Designing a minibinder against a bacterial 4Fe-4S Mo/W bis-MGD-type domain-containing protein

The target sequence, possibly a single domain of the protein, is: MEKRDLTCIGCPLGCQITVTMENGEVTDVKGNTCPRGDKYAREEVTNPTRVVTSIVKVEGGNLAAVSVKTKDVIPKGKIFDILDEIKPVVVKAPVKIGDVIVPNVAGTGVDVIATKNIQAV

The starting binder, 64 residues in three helices, is: SKEKVKKLKEEIRELAKKLEKYEKGEVAAEQIMSNAKIVEKSENAEEQLEEIKDVFEEQLKQLD

Predicted structure:
């Protein structure tokens, strides 16, 4: 029997949730005040998701690099596959916040987007 | 300032070491050091090194 302690991010309440697991399966969820907390806790322990941040090289810009992130969450197990696809990318200025840098990164259906404006020089 | 740039480079090097502890983290560690090397020579080195540090601190947080 294994227990995981989590803080719910599904609403502003931030409930403290304890998940009980046996043989890799969720058997109990306690501490949530709404159904969203129960669902969040079960998903986090079985299918954790994350946002990936990185830096991409920029040619012809007032800065030599731009910050990027995945537009939405992706499976935690895909983080290094995503970073591998980002590593060789070089973009040309100008860059605008929200520009798609890597579409459908690592087959996740999620785009990698720029998070900073870079002017062309 | 030279002292702040030197401190930022050392902090970035420590982040790269943390990334190397992950089974597939060598590529990410090479990426952080490659980007740091490119920006340290620029007119805006201090600003860009700070951004690299912040971005890769967040990246490590997401790996946890």
């Amino acid at each position: 029997m294994e227990k995981r302690d989590l803080t719910c991010i599904g609403c502003p309440l931030g409930c403290q949730i304890t998940v009980t697991m046996e043989n890799g399966e969720v058997t109990d969820v306690k501490g949530n005040t709404c159904p969203r907390g129960d669902k969040y806790a079960r998903e986090e322990v079985t299918n954790p998701t994350r946002v990936v941040t990185s830096i991409v090289k920029v040619e012809g810009g007032n800065l030599a690099a731009v910050s990027v992130k995945t537009k939405d969450v992706i499976p935690k197990g895909k983080i290094f596959d995503i970073l591998d696809e980002i590593k060789p990318v070089v973009v040309k200025a100008p860059v605008k916040i929200g520009d798609v840098i890597v579409p459908n990164v690592a087959g996740t259906g999620v785009d990698v987007i720029a998070t900073k404006n870079i002017q062309a020089v | 300032s030279k002292e702040k740039v030197k401190k930022l480079k050392e902090e970035i090097r420590e982040l790269a070491k943390k990334l190397e502890k992950y089974e597939k983290g060598e590529v990410a560690a090479e990426q952080i050091m490659s980007n740091a090397k490119i920006v340290e020579k620029s007119e805006n080195a201090e600003e860009q090194l700070e951004e690299i540090k912040d971005v890769f601190e967040e990246q490590l947080k997401q790996l946890d």

The site spans a target helix bearing I79, F80, L83 and K87, a strand running through T53, S54 and I55, and loops bearing R50, L63, A64 and K116. The binder meets it mainly with its second and third helices. Every structure and binding effect here is computed, and none is measured.

What happens when the starting binder takes Q31W, S34Q, Q48P and Q62E together? Predicted affinity falls sharply, and the mutant cannot be placed reliably. The original residues hydrogen-bond to target S54, I55, K57, A64 and V51. Proline may also disrupt the third helix, but no single change can be blamed.

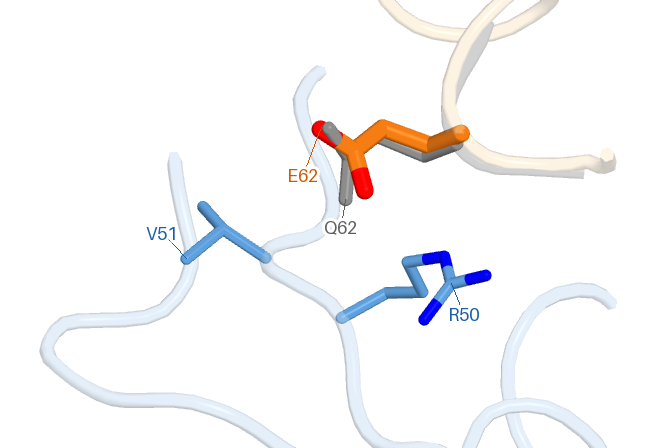
Q62E beside target R50 and V51, with the old side chain gray, the new one orange and target residues blue. Dashes in these pictures mark polar contacts in a single prediction; the text goes by what most predictions agree on, which may be fewer bonds.

How does L63R fare alone? The predicted effect is strongly negative, leaving no dependable binding geometry. Binder L63, near the end of the third helix, rests against target I79 and F80, a greasy patch that probably accommodates a charge badly.

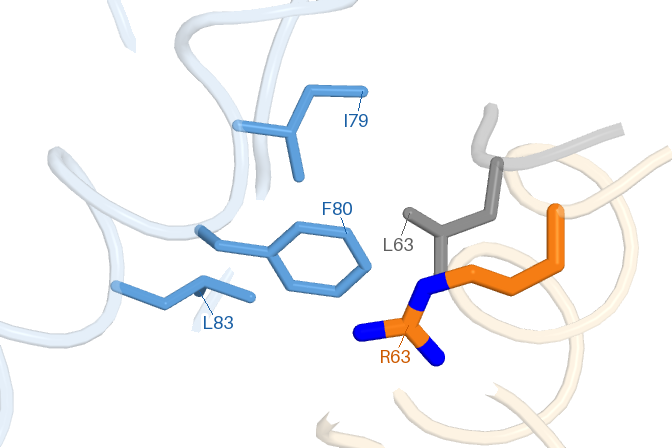
L63R with target I79, F80 and L83.

What about V27H, Q31D, Q48T and I52V? This mutant is a poorer predicted binder. Binder H27 only grazes target K87, D31 loses the hydrogen bonds to target S54 and I55, and T48 loses the one to target A64. Binder V52 still meets target I55, so the cost may lie in the other changes.

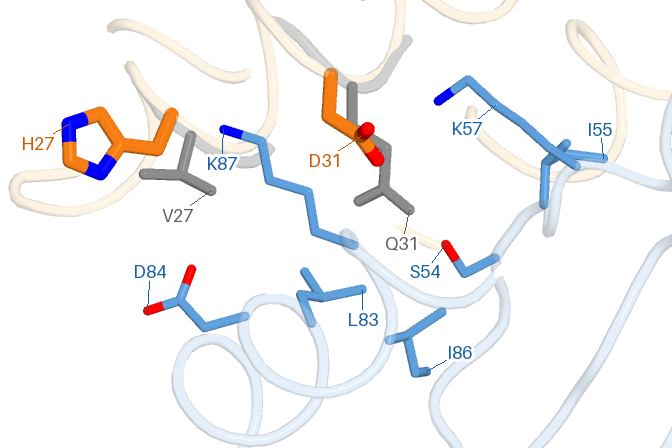
Q31D and V27H near target S54, I55, K57 and K87.

Where do A28G, E30A, L63V and D64L lead? Predicted affinity falls. Binder G28 loses a faint contact, A30 gives up the salt bridge to target K87, and L64 drops the backbone hydrogen bond to target R50. The shorter V63 reaches target F80 but not I79. Any of these losses could contribute.

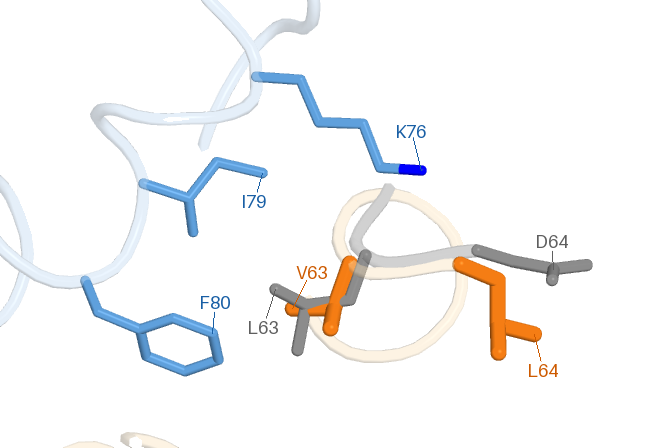
L63V and D64L with target K76, I79 and F80.

And L63I by itself? Predicted affinity is about level. Isoleucine still covers target I79 and F80, although binder D64 loses its backbone bond to target R50. A nonpolar side chain of leucine's size appears sufficient here.

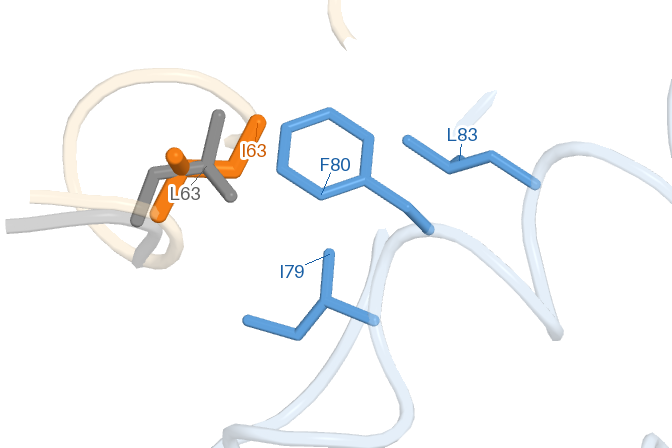
L63I with target I79, F80 and L83.

What does V39I do in the second helix? The predicted effect is negative. Both side chains merely brush target A64 and A65, which explains little. Farther away, binder E58 and Q59 lose contacts with target T53, so the extra bulk may nudge the third helix.

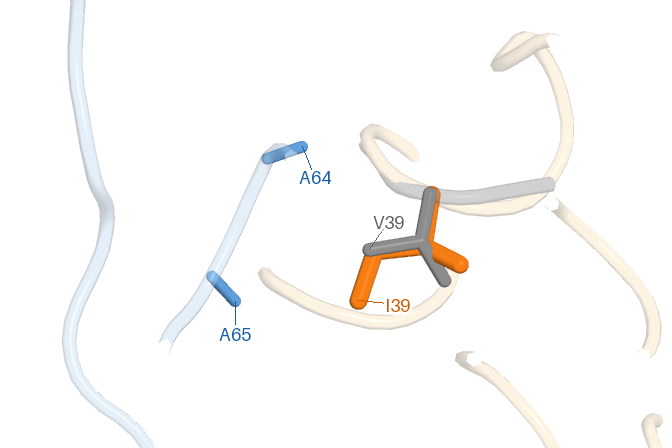
V39I near target A64 and A65.

How do G25Q, Q59V, Q62D and L63E work out? The mutant is a much poorer predicted binder, with no trustworthy placement. Binder Q59 and Q62 normally hydrogen-bond to the backbone of target T53 and V51, and both are shortened. A charge again faces target I79 and F80, a plausible but unisolated cause.

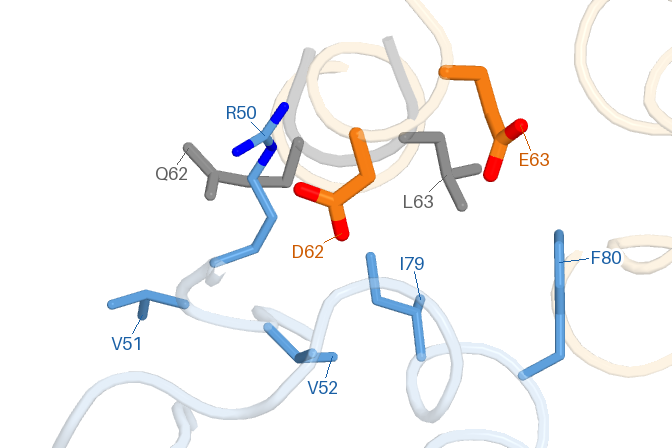
Q62D and L63E, laid onto the earlier design's pose, near target R50, V51, I79 and F80.

What follows from Y22G, in the loop after the first helix? Predicted affinity falls. Tyrosine leans on target F80, and glycine has no side chain to do so. Other contacts come and go, but the likeliest reading is that this exposed ring benefits from cover.

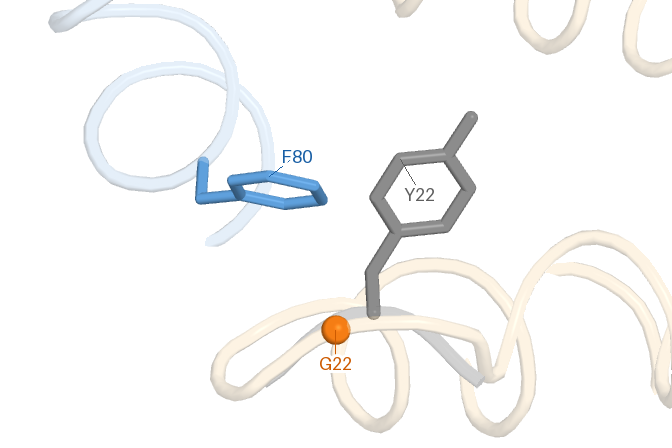
Y22G beside target F80.

What is the effect of E30D? The predicted effect is roughly neutral. The shorter aspartate loses the salt bridge to target K87, suggesting that this pairing contributes little, as is common where water competes for the charges.

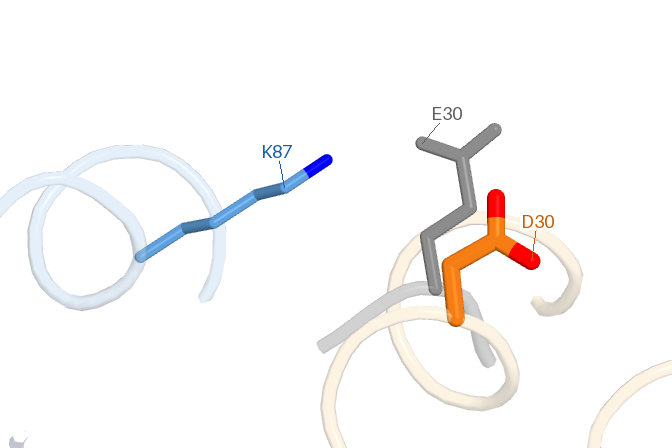
E30D beside target K87.

What comes of K24G, A28I, F56L and Q59L? Predicted affinity falls steeply, and the complex becomes too uncertain to read. In the running best, binder K24 touches target F80, F56 touches target I55, and Q59 bonds to target T53. Their separate roles cannot be untangled here.

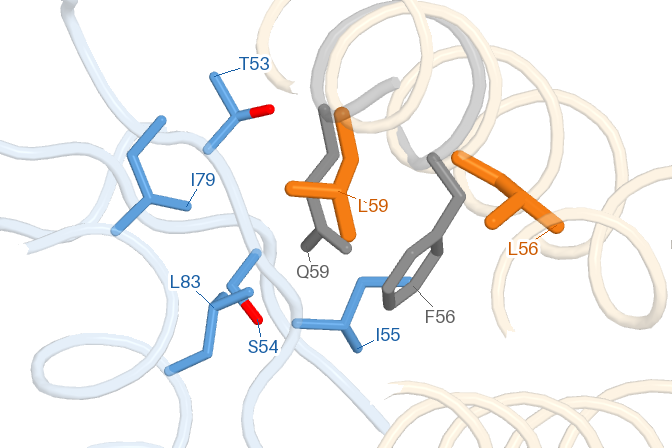
Q59L and F56L near target T53, I55, I79 and L83.

Now, what of V39I, V55H, E58Q and D64S? The predicted effect is heavily negative, with no credible docked arrangement. Binder V55 sits against target T53, S54 and I55, where a larger, polar histidine may not fit. V39I, already unfavorable alone, could share the blame.

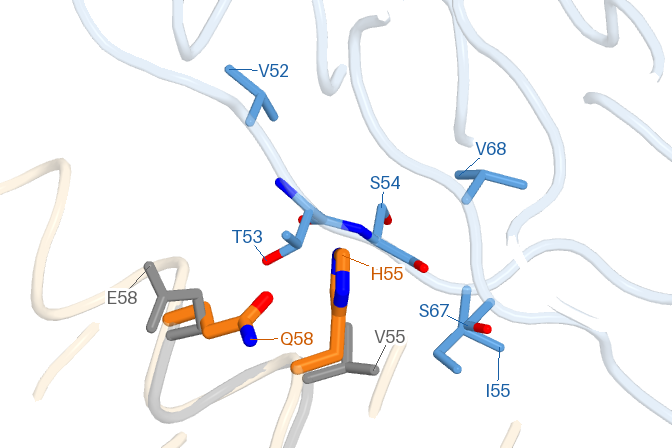
V55H and E58Q, laid onto the earlier design's pose, near target T53, S54, I55 and S67.

How does Q62N compare? It is a comparable predicted binder. Asparagine gives up nonpolar contact with target V51 but keeps the hydrogen bonds to target R50 and V51, so the amide seems to matter more than the length.

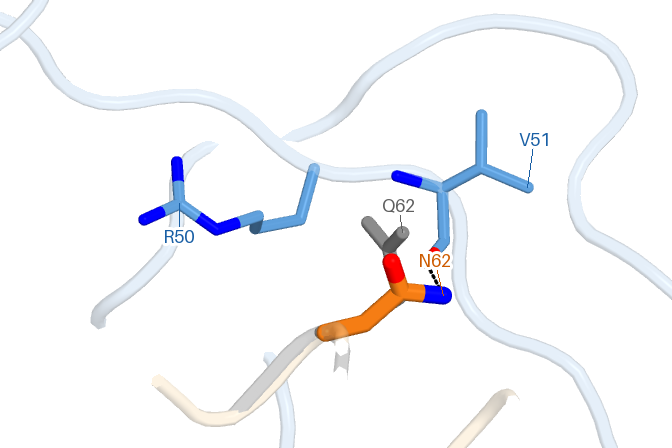
Q62N with target R50 and V51.

What do Q31L, I38L, E47L and E58D bring? Predicted affinity falls a long way, and no position on the target is convincing. The changes remove binder Q31's hydrogen-bonding group and E47's charge partner for target K116, and reshape the residues facing target K57 and T53. The cause stays unresolved.

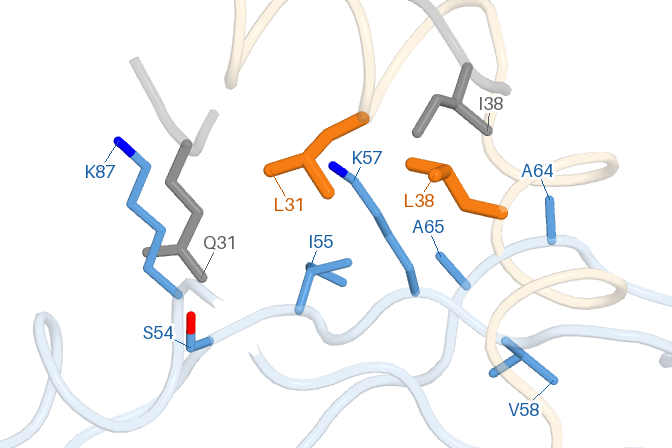
Q31L and I38L, laid onto the earlier design's pose, near target S54, I55, K57 and K87.

What happens with I32F, in the second helix? Predicted affinity rises, and this mutant becomes the running best. Isoleucine makes no lasting contact, whereas phenylalanine reaches target S54. Binder L19 and A28 now settle against target F80 and Q48 gains a bond to the backbone of target A65, though F56 leaves target I55. The ring may help by adjusting how the whole bundle sits.

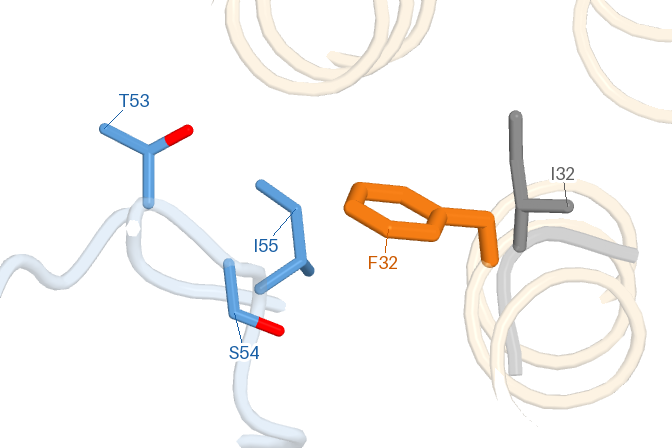
I32F with target T53, S54 and I55.

On that background, how do Q31H, F32H, N44L and Q48R perform? The mutant is a far poorer predicted binder whose placement is unreliable. It swaps the new phenylalanine for a polar ring and alters binder N44 and Q48, which both touch target L63. Arginine may be too bulky for that loop, though this is not tested alone.

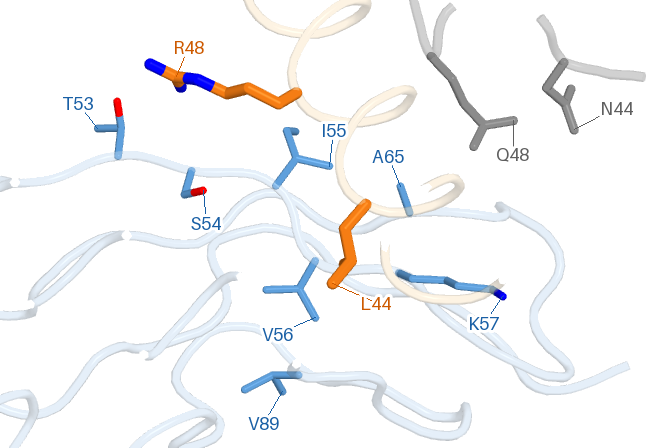
Q48R and N44L, laid onto the earlier design's pose, near target I55, K57 and A65.

What about Q48D on its own? The predicted effect is negative. Aspartate keeps the contact with target L63 and the bond to the backbone of target A64, but loses the bond to A65. In this setting its shorter reach may be the problem.

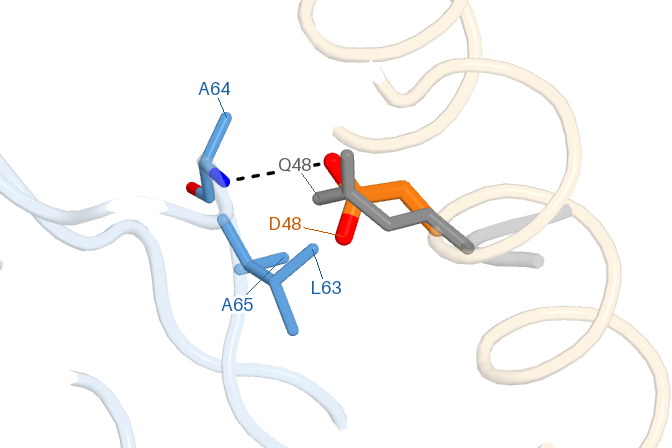
Q48D with target L63, A64 and A65.

And if Q48D comes with Q31F, Q59L and D64R? Predicted affinity rises, and all four changes join I32F in the running best. Binder F31 trades hydrogen bonds for nonpolar contact with target I55 while staying against K87. Binder L59 loses its side-chain bond but keeps its backbone bond to target T53 and its contact with L83, and R64 retains the backbone bonds to target R50 and K76.

Binder D48 now bonds to both target A64 and A65, and N44 gains a bond to target N62. Since Q48D alone is unfavorable, its companions presumably offset it or seat it differently. No one change can claim the gain.

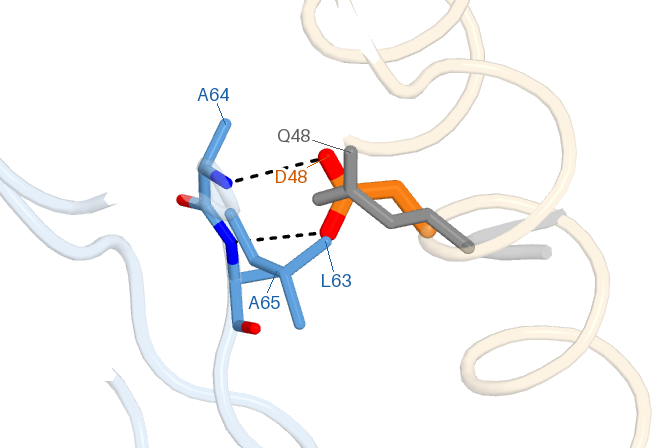
Q48D, in the combined mutant, with target L63, A64 and A65.

What does A28I do from here? Predicted affinity is essentially unchanged. Isoleucine keeps alanine's contact with target F80 and adds L83, so there seems to be room, but filling it brings no clear reward.

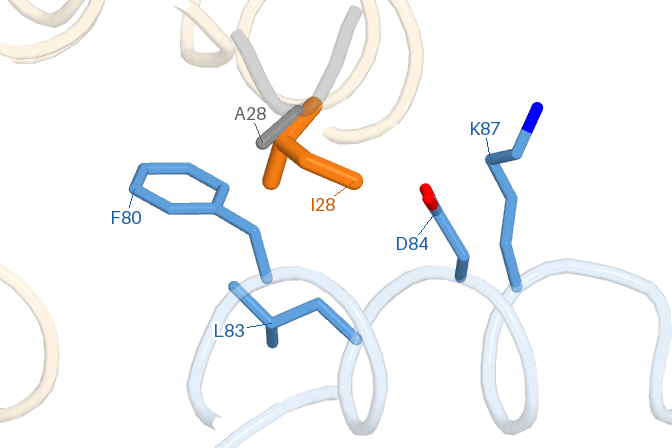
A28I near target F80, L83, D84 and K87.

How do Y22W, F31Y, E47W and I52V turn out? Predicted affinity falls markedly, and the binder shifts on the target. Binder W22 loses target F80, while Y31 moves from target I55 toward F80, L83 and D84. Binder W47 abandons target L63 and K116 for I55, which V52 still touches. The larger rings may force this rearrangement, but their effects are not separated.

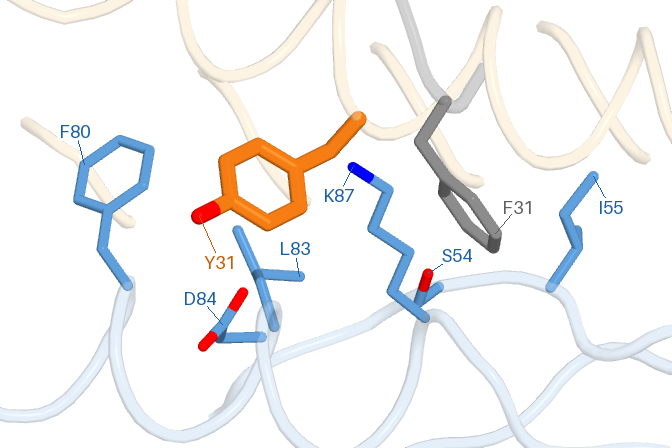
F31Y near target I55, F80, L83, D84 and K87.

The best design overall carries Q31F, I32F, Q48D, Q59L and D64R. It is a far better predicted binder than the start, with a confidently modelled interface.

Its sequence is: SKEKVKKLKEEIRELAKKLEKYEKGEVAAEFFMSNAKIVEKSENAEEDLEEIKDVFEELLKQLR

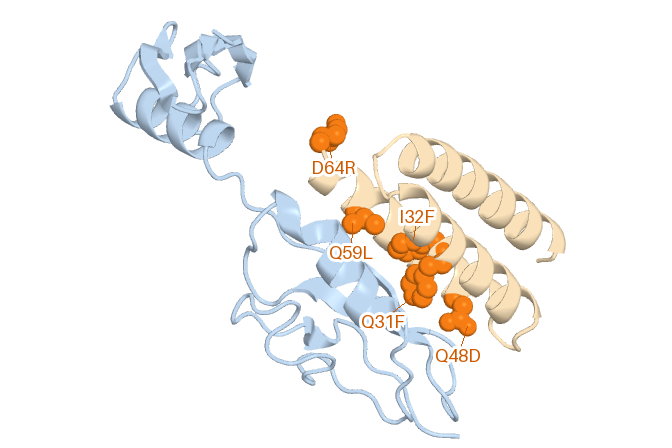
The final complex, target pale blue and binder pale orange, with side chains that differ from the start as orange spheres.

So what does this target want? The predictions favor nonpolar cover for target I79, F80 and L83: leucine or isoleucine at binder 63 and tyrosine at 22, supported in the best design by L19, K24, A28 and L59. Around target I55, that design places F31, N35, I52 and a compact V55. Phenylalanine is favored at binder 32, perhaps indirectly, since its contact with target S54 does not persist in the final complex.

The modelled polar anchors largely involve backbone atoms. An amide at binder 62 holds target V51, binder positions 55 and 59 bond to target T53, and the binder's terminal residue bonds to target R50 and K76. Binder 48 does best when it reaches both target A64 and A65, which aspartate manages only alongside other changes. Nearby, binder E47 pairs with target K116 and E51 with target S67, whereas the salt bridge from binder 30 appears dispensable.

The predictions argue against a charge at binder 63, glycine at 22 and isoleucine at 39. They also counsel caution in changing several contact residues together, which usually lowers predicted affinity here and hides the reason.